# Substitutions in a nanobody against a DUF7344 protein

The target was a DUF7344 domain-containing protein from Halobacteriales.

Target sequence: MTHGVDEATVRDKRLEDAGIDSNRLGDALDDPHCQYLLQYLRDTTGSASISDCATYVVSQITDSPQEEVSDDVLRRVQTWFYHGQLPMLDEHGVVEFDPDSRTVRLADDSPV

Starting nanobody, numbered sequentially along the chain: EVQLVESGGGLVQAGGSLRLSCVASGITLGNYMTAWYRQPPGNERDWVATISGGSTNYADSVKGRFTVSRDNAKNTLYLQMNSLEPEDTATYYCWDLAKDIWGQGTLVTVSS

Predicted complex (target, then binder):
Amino acid sequence: MTHGVDEATVRDKRLEDAGIDSNRLGDALDDPHCQYLLQYLRDTTGSASISDCATYVVSQITDSPQEEVSDDVLRRVQTWFYHGQLPMLDEHGVVEFDPDSRTVRLADDSPV
Amino acid sequence: EVQLVESGGGLVQAGGSLRLSCVASGITLGNYMTAWYRQPPGNERDWVATISGGSTNYADSVKGRFTVSRDNAKNTLYLQMNSLEPEDTATYYCWDLAKDIWGQGTLVTVSS
Repeated sequence: MTHGVDEATVRDKRLEDAGIDSNRLGDALDDPHCQYLLQYLRDTTGSASISDCATYVVSQITDSPQEEVSDDVLRRVQTWFYHGQLPMLDEHGVVEFDPDSRTVRLADDSPV
Repeated sequence: EVQLVESGGGLVQAGGSLRLSCVASGITLGNYMTAWYRQPPGNERDWVATISGGSTNYADSVKGRFTVSRDNAKNTLYLQMNSLEPEDTATYYCWDLAKDIWGQGTLVTVSS
């Protein structure tokens, strides 16, 4: 039962208690693209490909069926994941990103 | 009608600076992913920079020289380009993920 403390406030305190820069990670976690990515990873057993992550996230953001999302859009989002979002989340222990195999999983000890 | 309109391109000497603008109408940019791409003469369109939420990412070739930003009050995406090199010569385009729409482009020519 929730006692009136919202999830973002509890998350920020946990991150500060762990010595993590809550401003950078908190800003990323409030990003809707990151929220959908983490939702997908929580629902996935083991590792997921960047392609599958991008397909899910794009379908949610554009409110479109996955088969209607163009390959060009998916490649552009995968580029952003590969160079930006996933390295940052990996650096903060939220995910385990393997750039060689282009796979990612939610870290067992994720602070969020 | 949903439109993205780039401006600010022009002729500049190597080492110079330009600021590009991308004004959106018919859509609110908000925290959704938007990006800058460029197409050098006779080449394919290449990714330059992405902003999503509070996070920014850059192609290696422009890191430290270019800064992407967004002003939600003006519904405008910016690209500040410093220390320009002849290799930066291209038509610059903005792109919005949510509507999968491009602007018309603005030409940047960097003279040696």

All structures and binding effects described here were computed, and none was measured in an experiment.

## T50P

Binder T50, in CDR2, only grazed the target's W80. Once T50P was introduced, the predicted interaction was essentially unaltered. Proline made no lasting contact with the target, suggesting that threonine had contributed little in this pose. The starting design remained the parent sequence, the one from which the next mutant was made.

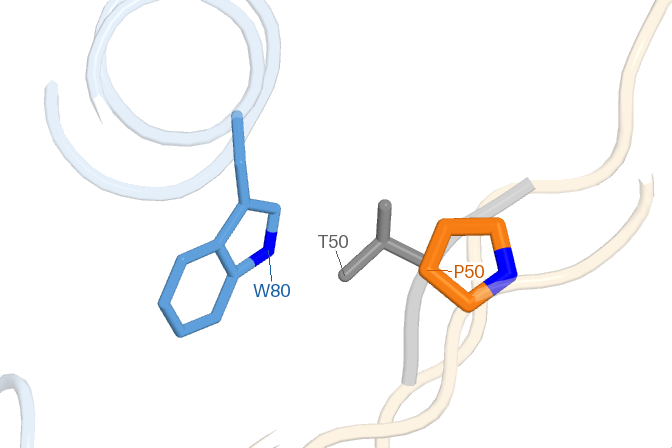
T50P beside target W80, with the old side chain in gray, the new one in orange and the target in blue. The close-ups each come from a single predicted structure, whose polar contacts are dashed; the description keeps to bonds found in a majority of the models.

## S52D

Binder S52, in CDR2, hydrogen-bonded to target D31 and H33 and rested against W80. After S52D, the modelled interface was plausibly far less stable. The mutant could not be placed reliably on the target. A likely cause was repulsion, since a hydroxyl able to donate a hydrogen bond to D31 had become a negative charge. Serine stayed.

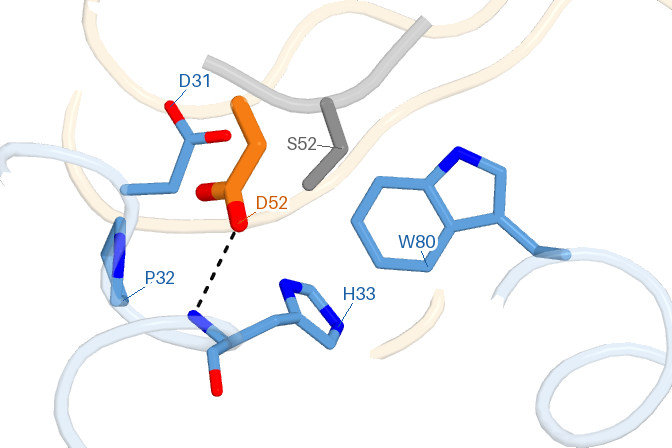
S52D with target D31, P32, H33 and W80.

## T50I

This mutant put isoleucine in place of binder T50, at the fringe of target W80. For predicted binding, T50I was neutral. The more hydrophobic side chain did settle against the tryptophan, but that contact apparently added little, and the substitution was not kept.

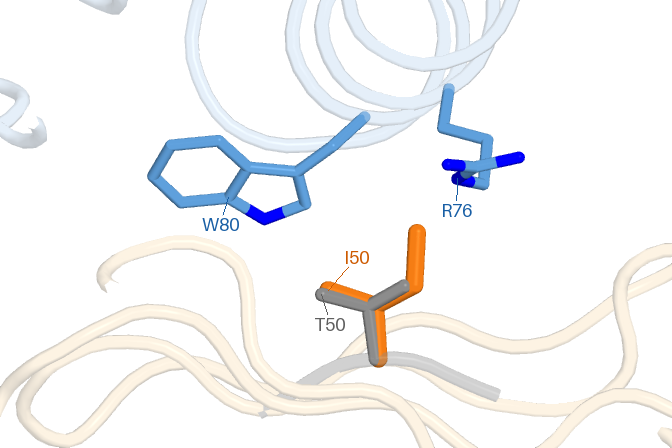
T50I near target R76 and W80, with the old binder superimposed on the new pose.

## G53Y

Binder G53, in CDR2, made only glancing contact with target D31. With G53Y in place, the computed interaction stayed about as strong as before. Tyrosine lay against target D30 and D31, so there was room for a ring, though these acidic residues probably offered it little hydrophobic surface. The parent sequence was unchanged.

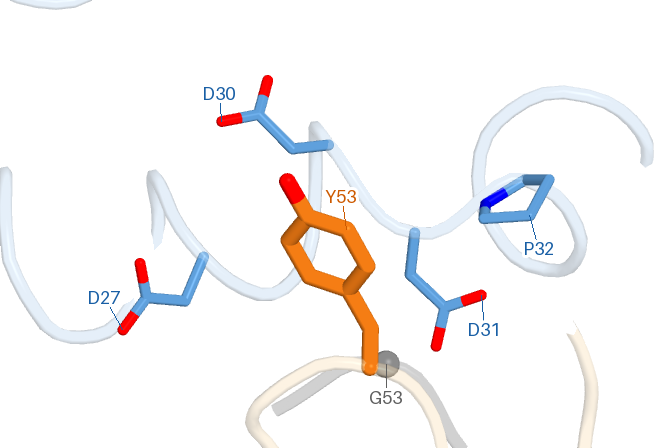
G53Y with target D27, D30, D31 and P32.

## A98K

In CDR3, binder A98 brushed target I61 and T62. The modelled interface after A98K was plausibly more stable. Lysine formed a hydrogen bond to the backbone of target I61, and its length and flexibility probably helped it reach a surface that alanine could scarcely use. This mutant became the parent sequence.

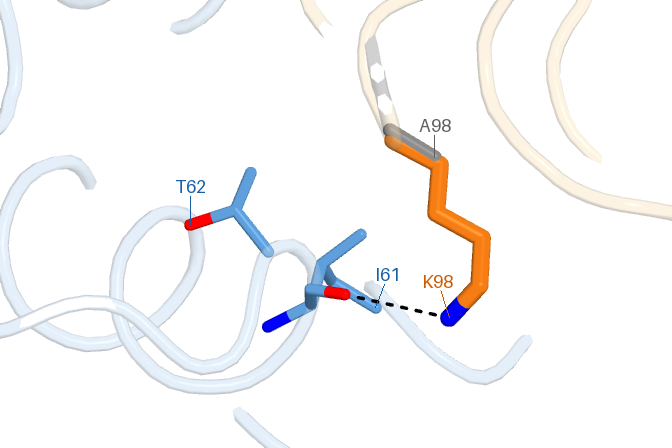
A98K beside target I61 and T62.

## W95Y and D100W

Both substitutions fell in CDR3. Binder W95 lay against target V73 and R76, while binder D100 touched V73 and formed a salt bridge with R76. For predicted binding, the pair was severely detrimental.

No dependable binding orientation emerged. Shrinking the aromatic at 95 while replacing the acid at 100 with a bulky ring may have dismantled the site that held the target's arginine, although the two effects could not be separated. Neither substitution was kept.

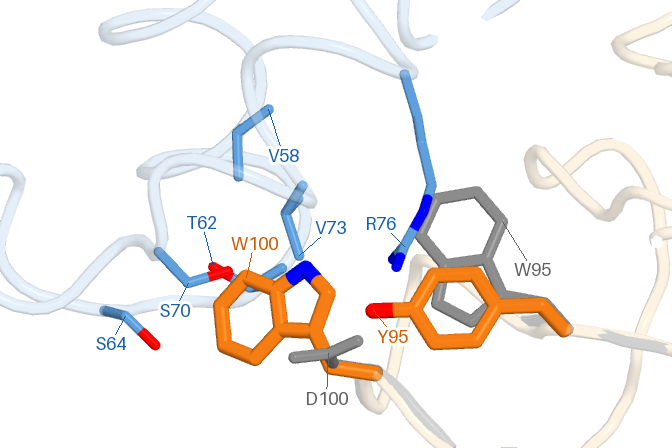
W95Y and D100W overlaid on the earlier pose, with target V58, T62, S64, S70, V73 and R76.

## T56L and L97V

Binder T56, in CDR2, had no persistent target contact, whereas L97, in CDR3, nestled among the target's hydrophobic V58, I61 and V77. Once T56L and L97V were introduced, the predicted interaction weakened.

L56 remained out of contact, and V97 only skimmed target H33, T62, V73 and V77. The hydrogen bonds from the binder's M33 backbone to target H33 and from binder K98 to target I61 also disappeared. Valine was probably too short to fill the patch, though an effect from position 56 could not be excluded. The mutant was dropped.

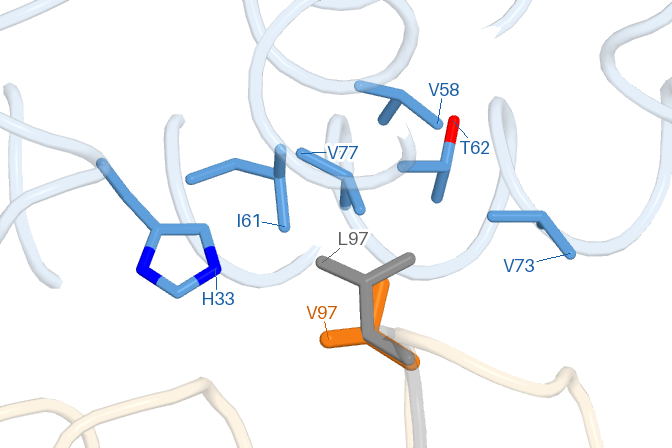
L97V among target H33, V58, I61, T62, V73 and V77.

## S55T and L97M

This mutant changed binder S55, a CDR2 residue with no regular partner, along with L97 and its contacts to target V58, I61 and V77. The computed interface after S55T and L97M was plausibly less stable.

T55 found no partner either. M97 lay against target H33, V58, I61 and V73 but no longer V77. Binder N31 gained contact with target P32, while binder K98 lost its hydrogen bond to I61. Methionine may have fitted the patch differently enough to disturb its neighbor, although it was not tested alone. The parent sequence stood.

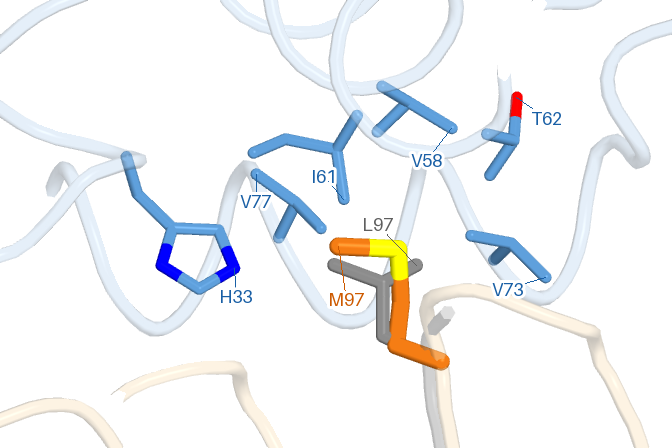
L97M among target H33, V58, I61, T62, V73 and V77.

## Y32R and N57D

Binder Y32, in CDR1, rested on target P32, H33 and I61. Binder N57, in CDR2, lightly touched target W80, H83 and G84. Together, Y32R and N57D were beneficial for predicted binding, and both entered the parent sequence.

D57 formed a salt bridge with target R24, hydrogen-bonded to W80 and sat against W80 and G84. The binder's framework residue W47 also met target W80 and H83. By contrast, R32 merely grazed target H33, and the hydrogen bonds made by binder M33 and K98 were lost. A closer fit around W80 may have outweighed those losses, but neither substitution could be credited alone.

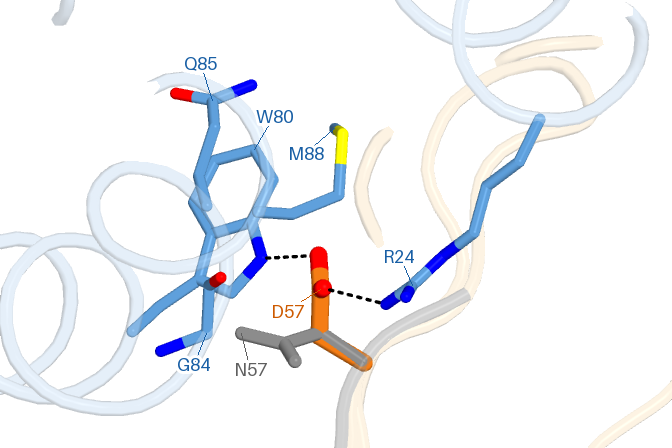
N57D with target R24, W80, G84, Q85 and M88, the old binder superimposed on the new pose.

## G53T and L97P

In the new parent sequence, binder G53 brushed target D31, and binder L97 leaned on target I61 and V77. Once G53T and L97P were introduced, the predicted interaction weakened sharply.

The complex had no reliable modelled arrangement. Proline would remove leucine's hydrophobic reach and restrict the CDR3 backbone, making it the likelier cause, though threonine might also have strained CDR2. Both were discarded.

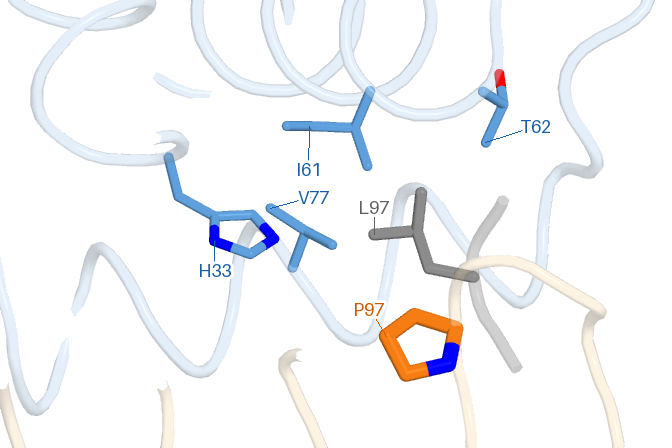
L97P with target H33, I61, T62 and V77.

## T56I

Binder T56 now lay just within reach of target R24. The modelled interface after T56I was plausibly as stable as before. Isoleucine made the same marginal contact, suggesting that this side chain had little role in the interface. Threonine was retained.

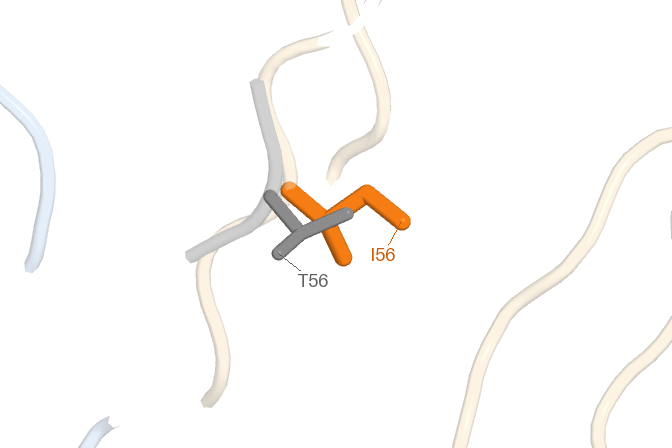
T56I, with no target residue near enough to be drawn.

## T50D and D57Y

Binder T50 by now rested against target W80. Binder D57 held the salt bridge to target R24, the hydrogen bond to W80 and contacts with W80 and G84. For computed binding, T50D with D57Y was strongly detrimental.

D50 scarcely reached W80, and Y57 lay against target G84 and Q85 without the aspartate's polar bonds. Binder S52 lost its contact with W80 too. The loosened hold on this tryptophan, a charge placed near its ring and the missing salt bridge could all have contributed. The parent sequence was kept.

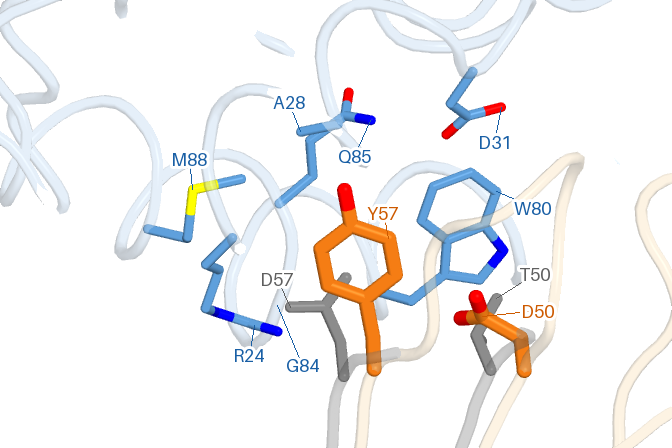
T50D and D57Y with target R24, A28, D31, W80, G84, Q85 and M88.

## S52D in a different parent sequence

Binder S52 still hydrogen-bonded to target D31 and H33 and touched W80. When S52D was introduced in this background, the predicted interaction weakened greatly.

This time the contacts could be read. D52 kept the bond to H33 and lay against H33 and W80, but its negative charge sat close to that of target D31. New hydrogen bonds to D31 from the binder's G54 backbone and S55 apparently could not offset the repulsion. Serine again stayed.

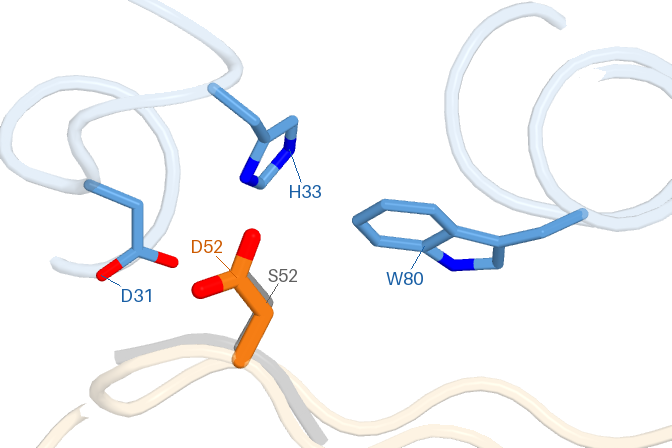
S52D with target D31, H33 and W80.

## D100S

Binder D100 touched target V73 and paired its charge with R76. After D100S, the modelled interface was plausibly much less stable, and the mutant was set aside. No trustworthy placement on the target was found. Because this substitution came alone, it showed that position 100 mattered in its own right, most likely through a salt bridge that neutral serine could not supply.

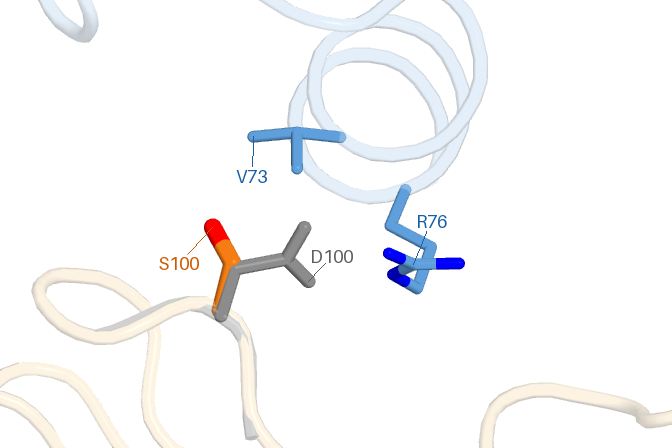
D100S overlaid on the earlier pose, beside target V73 and R76.

## T50S and D57N

Binder T50 lay against target W80, while binder D57 engaged target R24, W80 and G84. For predicted binding, T50S with D57N was highly detrimental.

Much of the local contact survived. S50 still touched W80, and N57 kept the hydrogen bond to W80 and the contacts with W80 and G84, adding a bond to the G84 backbone. The salt bridge to R24, however, was gone. This parent sequence may have depended on that charge pair, though losing threonine's methyl group could also have mattered. Neither change was carried forward.

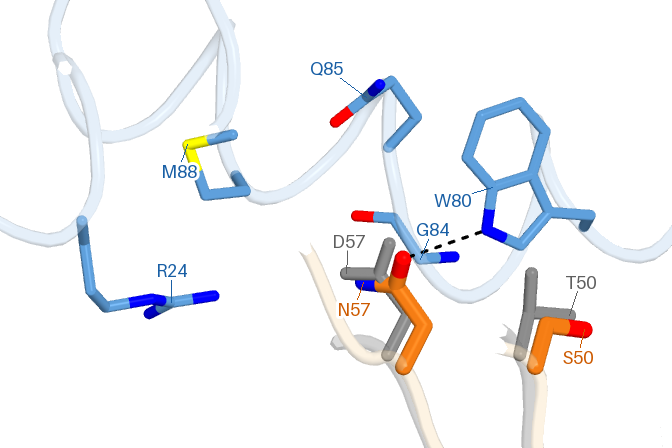
T50S and D57N with target R24, W80, G84, Q85 and M88.

## S52V

Here valine replaced binder S52, the hydrogen-bonding partner of target D31 and H33 and a neighbor of W80. Once S52V was introduced, the computed interaction became far weaker.

Valine touched the same target residues without hydrogen-bonding to them, and binder W47 lost contact with W80. Taken with the aspartate mutants, this suggested that the site needed a small, uncharged hydrogen-bond donor. The parent sequence kept its serine.

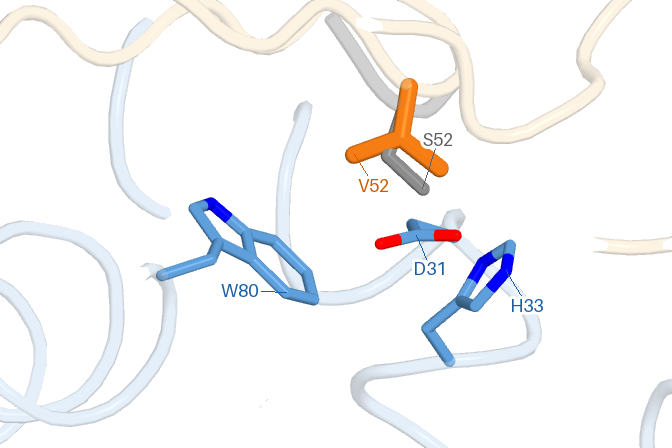
S52V with target D31, H33 and W80.

## T56A and Y58L

In CDR2, binder T56 and Y58 made faint contact with target R24 and H83, respectively. The predicted interface after T56A and Y58L was plausibly about as stable as before. A56 still grazed R24, while L58 had no consistent partner. Both positions seemed peripheral, and the substitutions were not adopted.

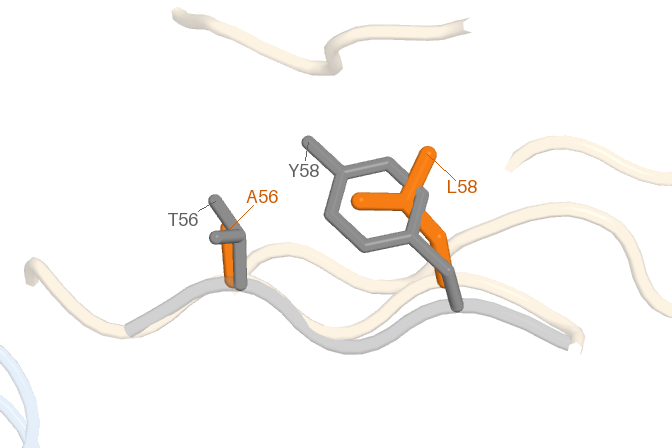
T56A and Y58L, with no target residue close enough to appear.

## G54L and D57G

Binder G54, in CDR2, just reached target D27. Binder D57 made its salt bridge to target R24 and its hydrogen bond to W80, and lay against W80 and G84. For predicted binding, G54L with D57G was beneficial, and this mutant became the parent sequence.

G57 gave up the polar bonds and only brushed W80, and binder W47 also lost its hold on that ring. In exchange, L54 settled against target D27, binder S55 against W80 and binder N31 against target P32. Glycine may have let the loop reseat while leucine added contact surface, though their shares were not separated. The salt bridge was evidently dispensable in this setting.

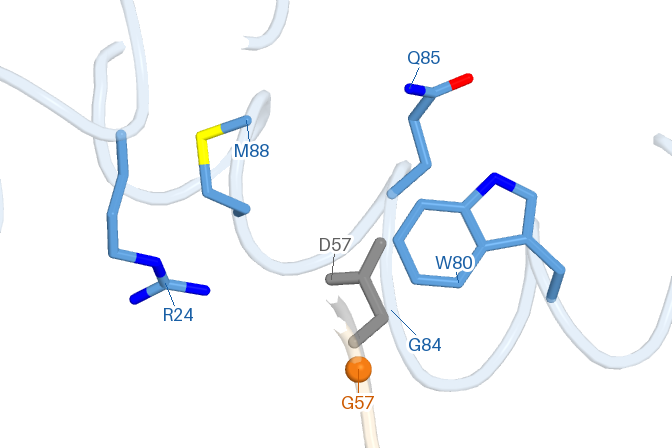
D57G with target R24, W80, G84, Q85 and M88.

## The resulting nanobody

The best design carried Y32R, G54L, N57G (by way of aspartate) and A98K. It was predicted to bind far better than the starting nanobody, with a confidently modelled interface.

Final sequence: EVQLVESGGGLVQAGGSLRLSCVASGITLGNRMTAWYRQPPGNERDWVATISGLSTGYADSVKGRFTVSRDNAKNTLYLQMNSLEPEDTATYYCWDLKKDIWGQGTLVTVSS

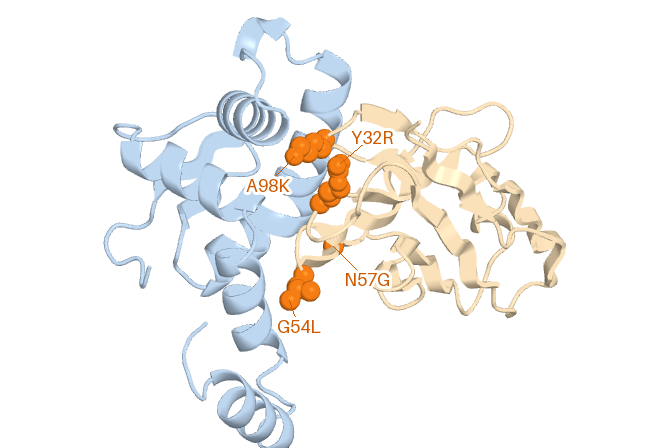
The whole final complex, with the target in pale blue, the binder in pale orange and side chains that differ from the start as orange spheres.

## What this target wants from a binder

Around target R76, the predictions favored an acid backed by aromatic rings. Binder D100 supplied the salt bridge, while W95 and the framework residues Y37 and W102 lay against the arginine. Both mutants that removed the acid fared far worse. Nearby, leucine at binder position 97 suited target V58 and V77. Valine, methionine and proline each appeared in poorer mutants, always alongside another substitution. Lysine was preferred to alanine at 98 and still touched target I61 at the end, though its hydrogen bond had gone.

At target D31 and H33, the predictions favored the small hydroxyl side chain of binder S52, and strongly disfavored either an acid or a hydrophobic valine there. Target W80 was surrounded by binder M33, T50, S52 and S55, with W47 alongside on target T79 and H83. Binder position 57 depended on its company: aspartate was favored together with R32, and glycine together with L54, whereas replacing the aspartate with tyrosine or asparagine while also changing T50 was very costly.

Changes confined to binder positions 53, 56 and 58 made little difference. Overall, the predictions favored preserving S52, L97 and D100, keeping negative charge away from target D31, and seeking gains in how CDR2 fitted against target D27 and W80.